The target is HIRAN domain-containing protein from Parafrankia; the sequence shown may be one domain of it.

Target sequence: MGRRWPTNAAGQTYGSLSDVDEAGDEPDLYLAQATNGRTGYLNRAECEAATGGTVSTLEEAAAWNRRLADLAAAGETISVPVYAEDGRTVVGRFEFANPAQGRVRPRPQRPPRSE

Starting binder, a 78-residue minibinder: PHFNKLSEAESFFRLRMKELGPKYFRIESTPRFRDGDNVIVSMPIIDDGILMRYELTIPESLEGRFTDFIEAFIAEAQ

Predicted complex (target, then binder):
Amino acid sequence: MGRRWPTNAAGQTYGSLSDVDEAGDEPDLYLAQATNGRTGYLNRAECEAATGGTVSTLEEAAAWNRRLADLAAAGETISVPVYAEDGRTVVGRFEFANPAQGRVRPRPQRPPRSE
Amino acid sequence: PHFNKLSEAESFFRLRMKELGPKYFRIESTPRFRDGDNVIVSMPIIDDGILMRYELTIPESLEGRFTDFIEAFIAEAQ
Repeated sequence: MGRRWPTNAAGQTYGSLSDVDEAGDEPDLYLAQATNGRTGYLNRAECEAATGGTVSTLEEAAAWNRRLADLAAAGETISVPVYAEDGRTVVGRFEFANPAQGRVRPRPQRPPRSE
Repeated sequence: PHFNKLSEAESFFRLRMKELGPKYFRIESTPRFRDGDNVIVSMPIIDDGILMRYELTIPESLEGRFTDFIEAFIAEAQ
């Protein structure tokens, strides 16, 4: 009964989160804008992994939290590729906040956008 | 955009969060960056069906109250 999404040649579904009717009806690829301004698609499974959704054991949780702390100490964000509609050609990146970082932090190496 | 009034920042957030849906928004997804006397708030939004990170600039003096508003909004929507 879920929403029917178009599919790419690799068999991945794709579409916009604004068109999802119910939880669990999400496509494999989400329409998104990369930090470089290009439009493409985020891979749902990669976003889940990048935000800790695939962690299942205490050992995995400890390792994942250590990785986040190491990234925060290095001043790095969590990011994933943004793909073309084919699900494999990288057109840019999309960033997630790292919960190990402070709420307010120094400006990273990205300049502010012009108006 | 740059908002100097909290009510404007709140109205912008409510509008964009209606589109995104609170289940896809997490407070951890709104990192803040110091920029002089202002703070740049990076938040996920959907604009014309496209999920994107959007940067707001607000005075540092309003950042804490804006964060309190966001947390309350997300908690109420749960």

All the structures and binding effects below were calculated by a model; none was measured, and whether any of these designs really binds is unknown.

## Round 1: E55→Y

The first substitution, E55→Y, seems to hurt predicted binding, so the starting design remained the best design so far. E55 sits on the binder's fourth strand, where it formed a salt bridge with target R107. The model could not place the variant reliably, so no new contacts can be read. Tyrosine carries no negative charge and cannot replace that salt bridge, which may be part of the loss.

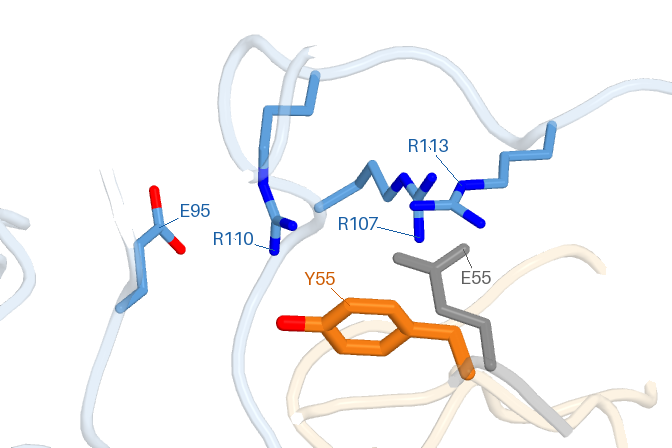
Close-up of E55→Y laid onto the earlier design's pose, with the old side chain gray, the new one orange, and target residues E95, R107, R110 and R113 blue. Throughout, dashed lines are the polar contacts of just the one model drawn; the text goes by what most predictions agree on, which may be fewer bonds.

## Round 2: F33→Y / I50→W / M52→F

This triple substitution was predicted to be strongly destabilizing for binding, and the starting design stayed in place. Binder F33, on strand 2, had packed against target R105, R107 and P108. On strand 4, I50 lay against target L31, A32 and Q33, and M52 against Q33. No dependable arrangement emerged for the variant. Tryptophan and phenylalanine are bulkier than the residues they replaced on strand 4, so crowding is possible, but the three changes were not separated.

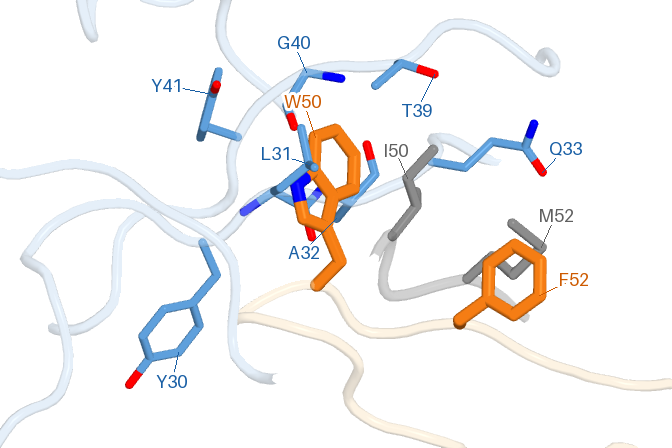
Close-up of I50→W and M52→F laid onto the earlier design's pose, with target residues Y30, L31, A32, Q33, T39, G40 and Y41.

## Round 3: F33→K / L51→M / E55→D

The F33→K / L51→M / E55→D variant showed reduced predicted binding, and the best design so far did not change. F33 had packed near target R105 and R107, and E55 had paired with R107. L51, on strand 4, shared backbone hydrogen bonds with target L31 and Q33 while its side chain packed on A32 and F94. The new contacts could not be resolved. Lysine at 33 would add positive charge near two target arginines, a plausible problem, though its share of the result is unknown.

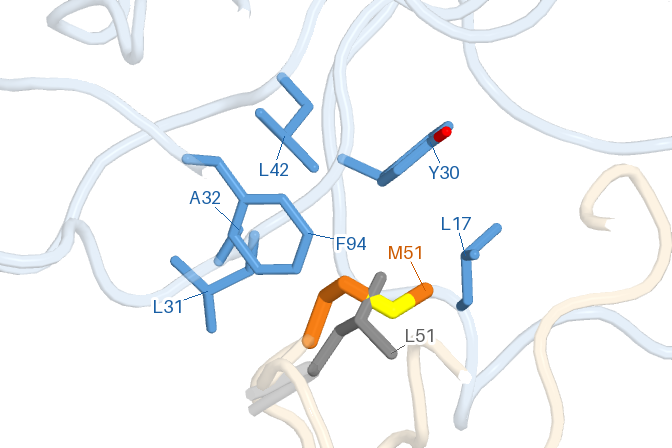
Close-up of L51→M, with target residues L17, Y30, L31, A32, L42 and F94.

## Round 4: I46→L

I46→L seems to help predicted binding, and it became the best design so far. This strand 3 residue packed on target L17 and S18 before the change, and leucine packed on the same two residues afterward. Both side chains are greasy and equal in size, differing only in where they branch. Leucine's shape may suit the spot better, but the contacts themselves do not show why.

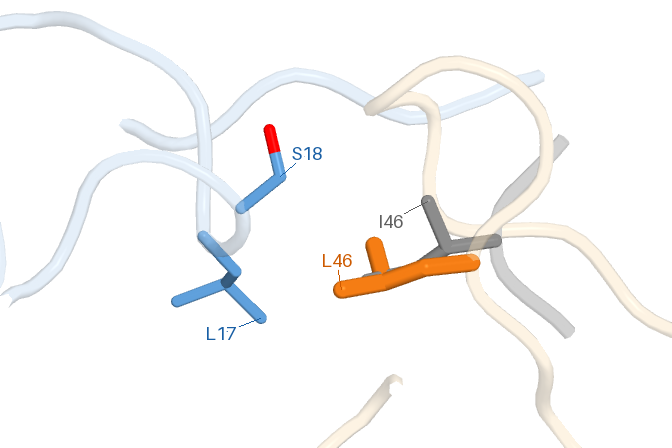
Close-up of I46→L, with target residues L17 and S18.

## Round 5: K23→M / F33→L / G49→T

Added to the I46→L design, this set was predicted to be strongly destabilizing for binding and was not carried forward. K23, in a loop, had packed on target A23. F33 had packed on target R105 and P108, and the backbone of G49, in another loop, had hydrogen-bonded to target S16. The variant's pose was too uncertain to show what replaced these contacts. With three sites changed at once, the cause stays open.

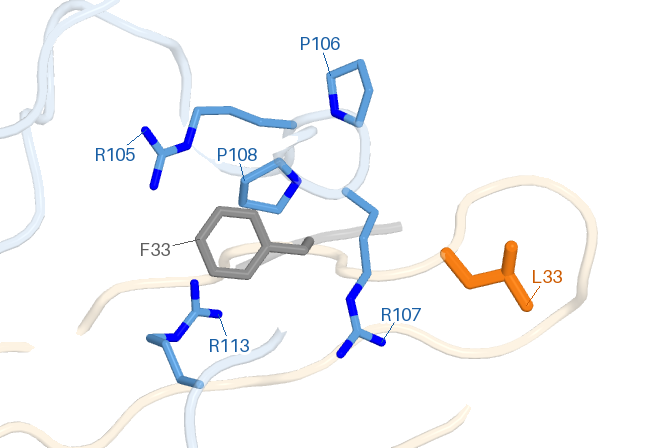
Close-up of F33→L laid onto the earlier design's pose, with target residues R105, P106, R107, P108 and R113.

## Round 6: G49→K

The G49→K variant showed much reduced predicted binding, leaving the I46→L design as the best so far. Glycine has no side chain, and its contribution here was a backbone hydrogen bond to target S16. Lysine introduces a long, positively charged chain in a loop facing target S16, S18 and D19. No trustworthy contacts were available for the variant, so the size of the drop is unexplained.

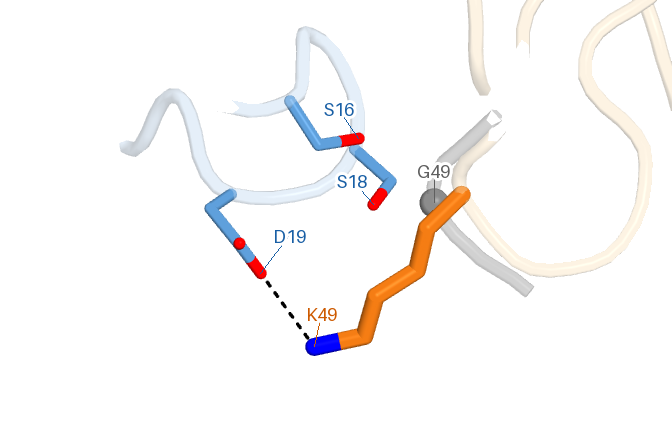
Close-up of G49→K, with target residues S16, S18 and D19.

## Round 7: K23→P / T30→M / E55→Y

This combination seems to hurt predicted binding, and the best design so far was kept. Beforehand, K23 packed on target A23, T30 on strand 2 only grazed A97, and E55 had no lasting contact. The variant settled in a different pose. There P23 and M30 touched nothing steadily, while Y55 packed on target V55, A61 and W64 and hydrogen-bonded with G52 and N65. These new tyrosine contacts belong to another placement and apparently did not make up for what was given up.

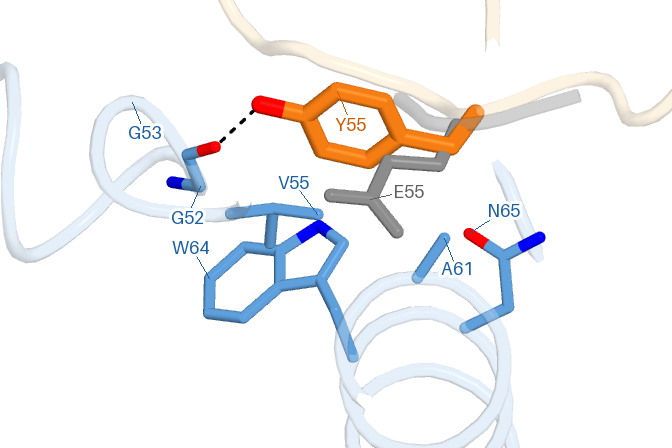
Close-up of E55→Y with the old binder laid onto the new pose, and target residues G52, G53, V55, A61, W64 and N65.

## Round 8: S29→N / F33→E / R34→E / E63→F

These four substitutions were predicted to be strongly destabilizing for binding, so nothing was carried forward. On strand 2, S29 lightly touched target F96 and A97, F33 packed on R105 and P108, and R34 packed on V104 while sharing a backbone hydrogen bond with R105. E63, on helix 2, packed on V104. The variant's contacts could not be determined. Acidic residues near target arginines might have been expected to help, so simple charge attraction does not explain the result.

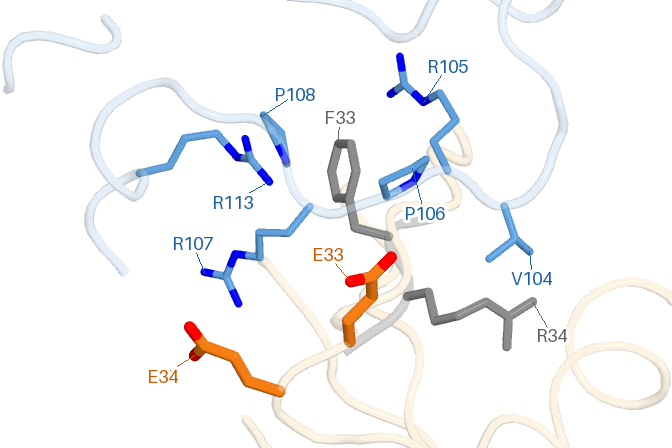
Close-up of F33→E and R34→E laid onto the earlier design's pose, with target residues V104, R105, P106, R107, P108 and R113.

## Round 9: R32→M

The R32→M variant showed essentially unchanged predicted binding, and the I46→L design stayed the best so far. On strand 2, R32 packed on target R103 and V104 and shared a backbone hydrogen bond with R105, but its positive charge also sat close to that of R103. Methionine kept only a faint contact with R105. Removing the like-charge pair may have offset the lost contacts.

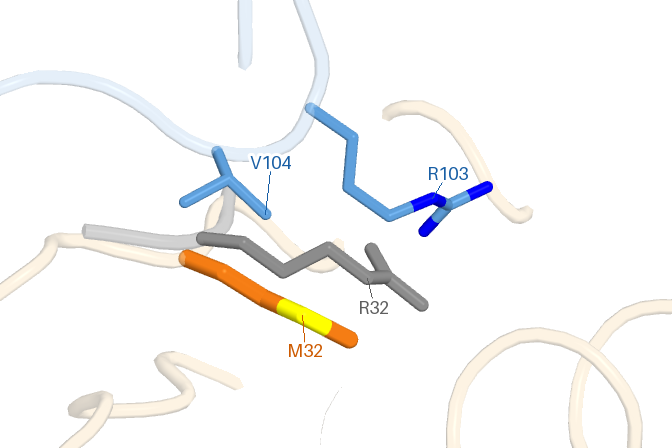
Close-up of R32→M, with target residues R103 and V104.

## Round 10: R32→M / F33→L / P44→L

This set seems to help predicted binding by a large margin, and it became the best design so far. The binder shifted on the target. M32 lost steady contact, and L33 moved from R105 and P108 to light contact with N98, Q101 and G102. L44, on strand 3, gained packing on target F94 and F96, where proline had touched nothing steadily. Other contacts thinned, including that of L46 with S18. Leucine against two aromatic residues is a sensible greasy match, but the gain belongs to the set, not to any one member.

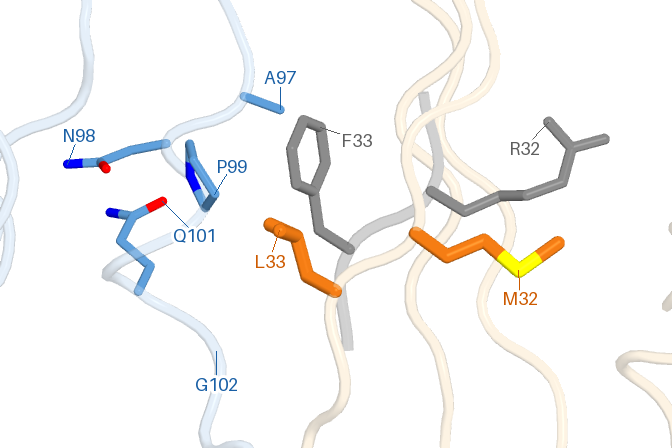
Close-up of F33→L and R32→M with the old binder laid onto the new pose, and target residues A97, N98, P99, Q101 and G102.

## Round 11: T30→V / P31→D / G49→K / T67→R

Built on the round 10 design, this variant was predicted to be stabilizing for binding, and it became the best design so far. K49 kept the backbone hydrogen bond to target S16, packed on S16 and S18, and formed a salt bridge with D19. D31, on strand 2, packed on A97 as proline had. V30 and R67, the latter on helix 2, made no steady contact. Lysine's opposite charge to D19 may contribute, but the four changes were not separated, and G49→K alone had fared badly in the earlier design.

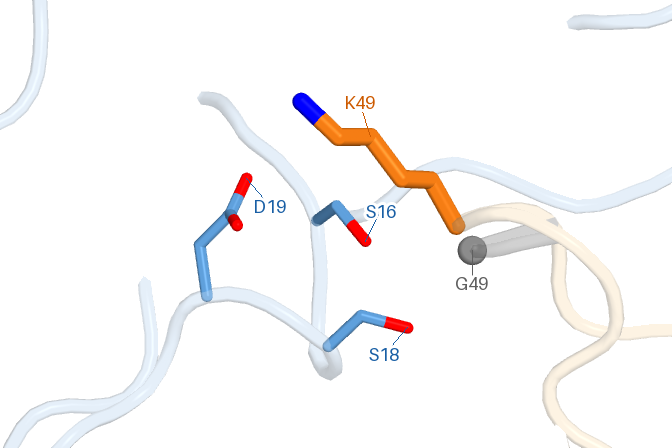
Close-up of G49→K, with target residues S16, S18 and D19.

## Round 12: S42→F

The S42→F variant showed much reduced predicted binding, so the round 11 design was retained. S42 is a small strand 3 residue that just brushed target A97. Phenylalanine is far larger, and the model found no reliable placement for it. Too much bulk at a close approach is a reasonable inference.

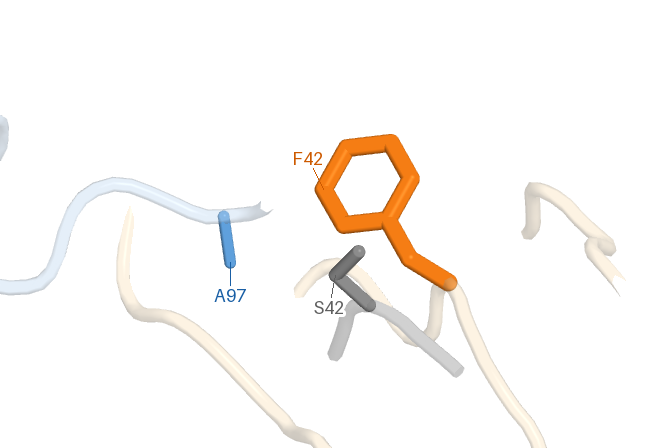
Close-up of S42→F laid onto the earlier design's pose, with target residue A97.

## Round 13: R26→L / D35→N / L44→F / K49→R

This set seems to hurt predicted binding, and the best design so far was unchanged. F44 still packed on target F94 and F96, and R49 kept every contact K49 had made, including the salt bridge with D19. Residue 35, on strand 2, touched nothing steadily before or after. The clearest loss was at R26, also on strand 2, whose side chain had hydrogen-bonded to the backbone of target L17. Leucine cannot form that bond, making it a likely but unproven contributor.

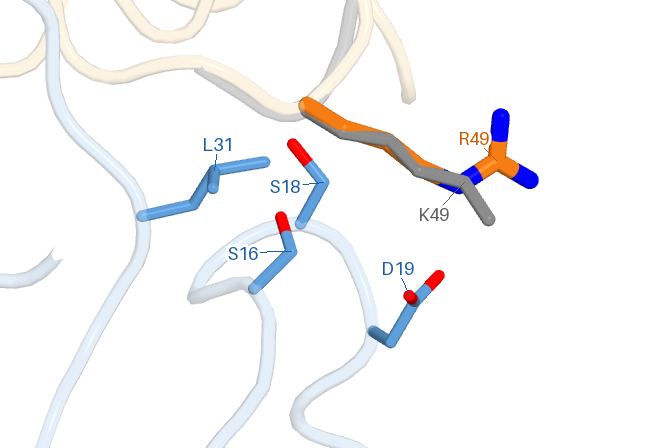
Close-up of K49→R, with target residues S16, S18, D19 and L31.

## Round 14: Y24→I

Y24→I was predicted to be strongly destabilizing for binding, and the round 11 design stayed the best so far. Y24, in a loop, packed on target S18; isoleucine made no steady contact. The pose shifted, and R26 lost its hydrogen bond to L17. New contacts appeared, including a salt bridge between D31 and target R103, but did not compensate. Isoleucine lacks tyrosine's broad aromatic ring, which may be what held this corner in place.

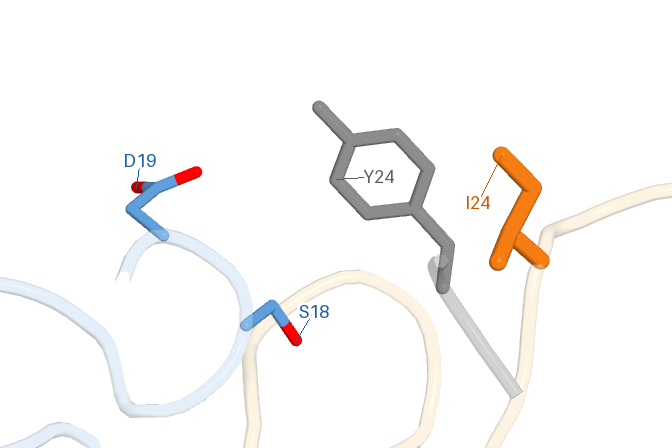
Close-up of Y24→I, with target residues S18 and D19.

## Round 15: D35→Q

The D35→Q variant showed about the same predicted binding, and the best design so far was kept. Neither aspartate nor glutamine touched the target steadily, which fits the small effect. M32 gained contacts with target V104, without a clear benefit.

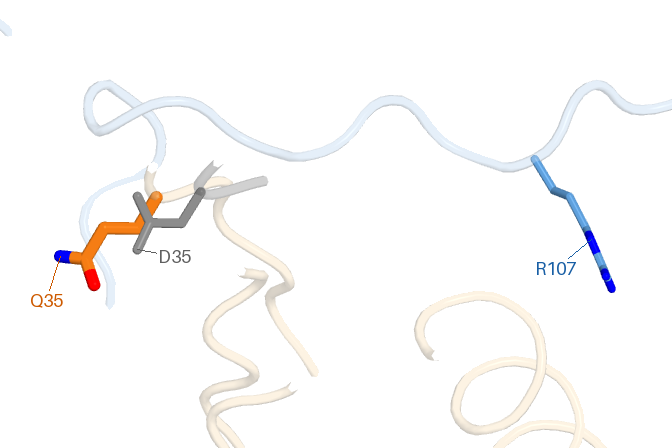
Close-up of D35→Q, with target residue R107.

## Round 16: K23→F / R26→M / R53→M

This triple substitution seems to hurt predicted binding badly, and the round 11 design remained. K23 had only brushed target S18 and D19. R26 had hydrogen-bonded to the backbone of L17, and R53, on strand 4, had packed on F94 and E95 and formed a salt bridge with E95. No new contacts could be trusted. Uncharged methionine cannot replace that salt bridge, a probable part of the loss.

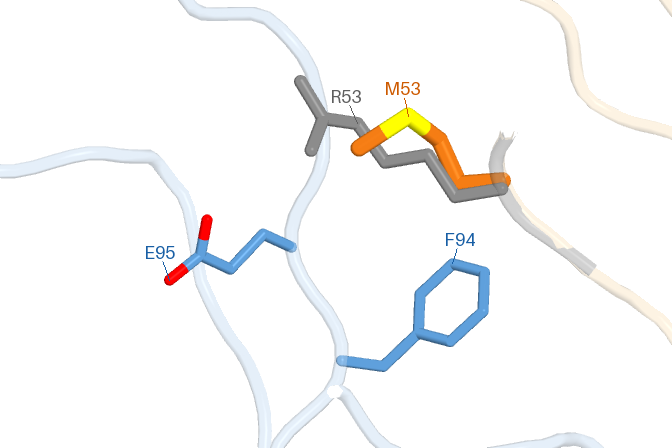
Close-up of R53→M, with target residues F94 and E95.

## Round 17: D31→L / S42→D / K49→E / L51→V

This set was predicted to be strongly destabilizing for binding and was not carried forward. D31 had packed on target A97, which S42 lightly touched. K49 had paired with D19, and L51 had packed on A32 and F94. The variant's pose was unreliable. Glutamate at 49 would put negative charge near D19, replacing attraction with likely repulsion, though the other three changes may also have mattered.

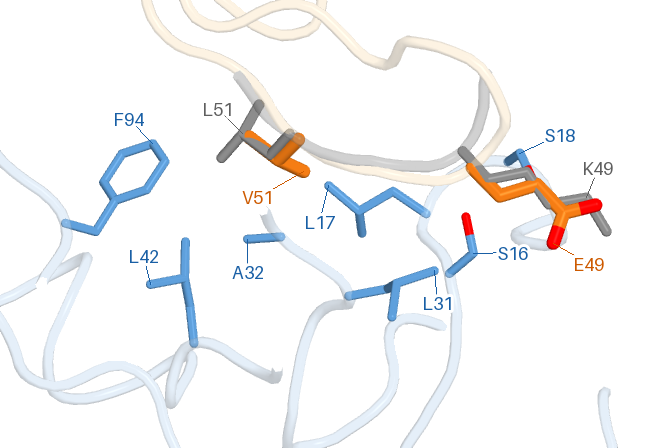
Close-up of L51→V and K49→E, with target residues S16, L17, S18, L31, A32, L42 and F94.

## What this target wants from a binder

The overall best was the round 11 design, predicted to bind far better than the start. It combines I46→L, R32→M, F33→L, P44→L, T30→V, P31→D, G49→K and T67→R.

Final binder: PHFNKLSEAESFFRLRMKELGPKYFRIESVDMLRDGDNVIVSMLILDDKILMRYELTIPESLEGRFRDFIEAFIAEAQ

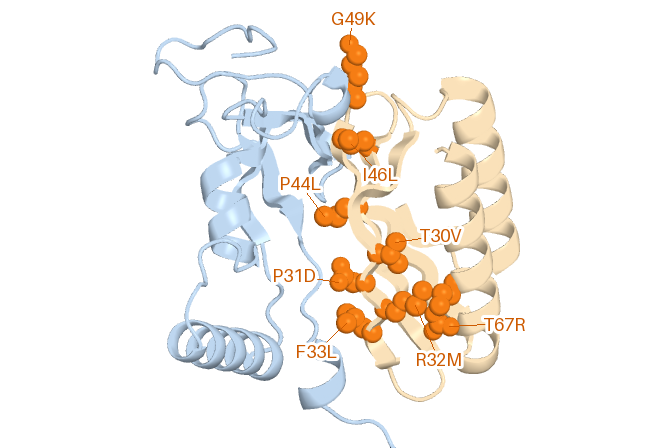
The whole final complex, with the target pale blue, the binder pale orange, and side chains that differ from the start as orange spheres.

Around target S16 to D19, the predictions favor an aromatic residue at 24 and leucine at 46, both supported by single substitutions. They also favor arginine at 26, which reaches the backbone of L17; both replacements there came in losing sets. Lysine at 49 suits D19 in the final design, but failed alone in an earlier one, so its value depends on context.

Along target L31 to Q33 and F94 to F96, the predictions favor greasy residues of moderate size: isoleucine at 50, leucine at 51 and 44, and methionine at 52. Arginine at 53 complements E95. The evidence at these positions comes from grouped changes and remains tentative.

Near target A97, position 42 should stay small, since phenylalanine alone was costly. Position 33 accepted leucine in the final design, while tyrosine, lysine and glutamate appeared only in losing sets. Positions 32 and 35 look forgiving: R32→M and D35→Q each changed little alone.

What to avoid, then, is bulk at 42, loss of the aromatic ring at 24, and, more cautiously, loss of the arginines at 26 and 53 or negative charge facing D19.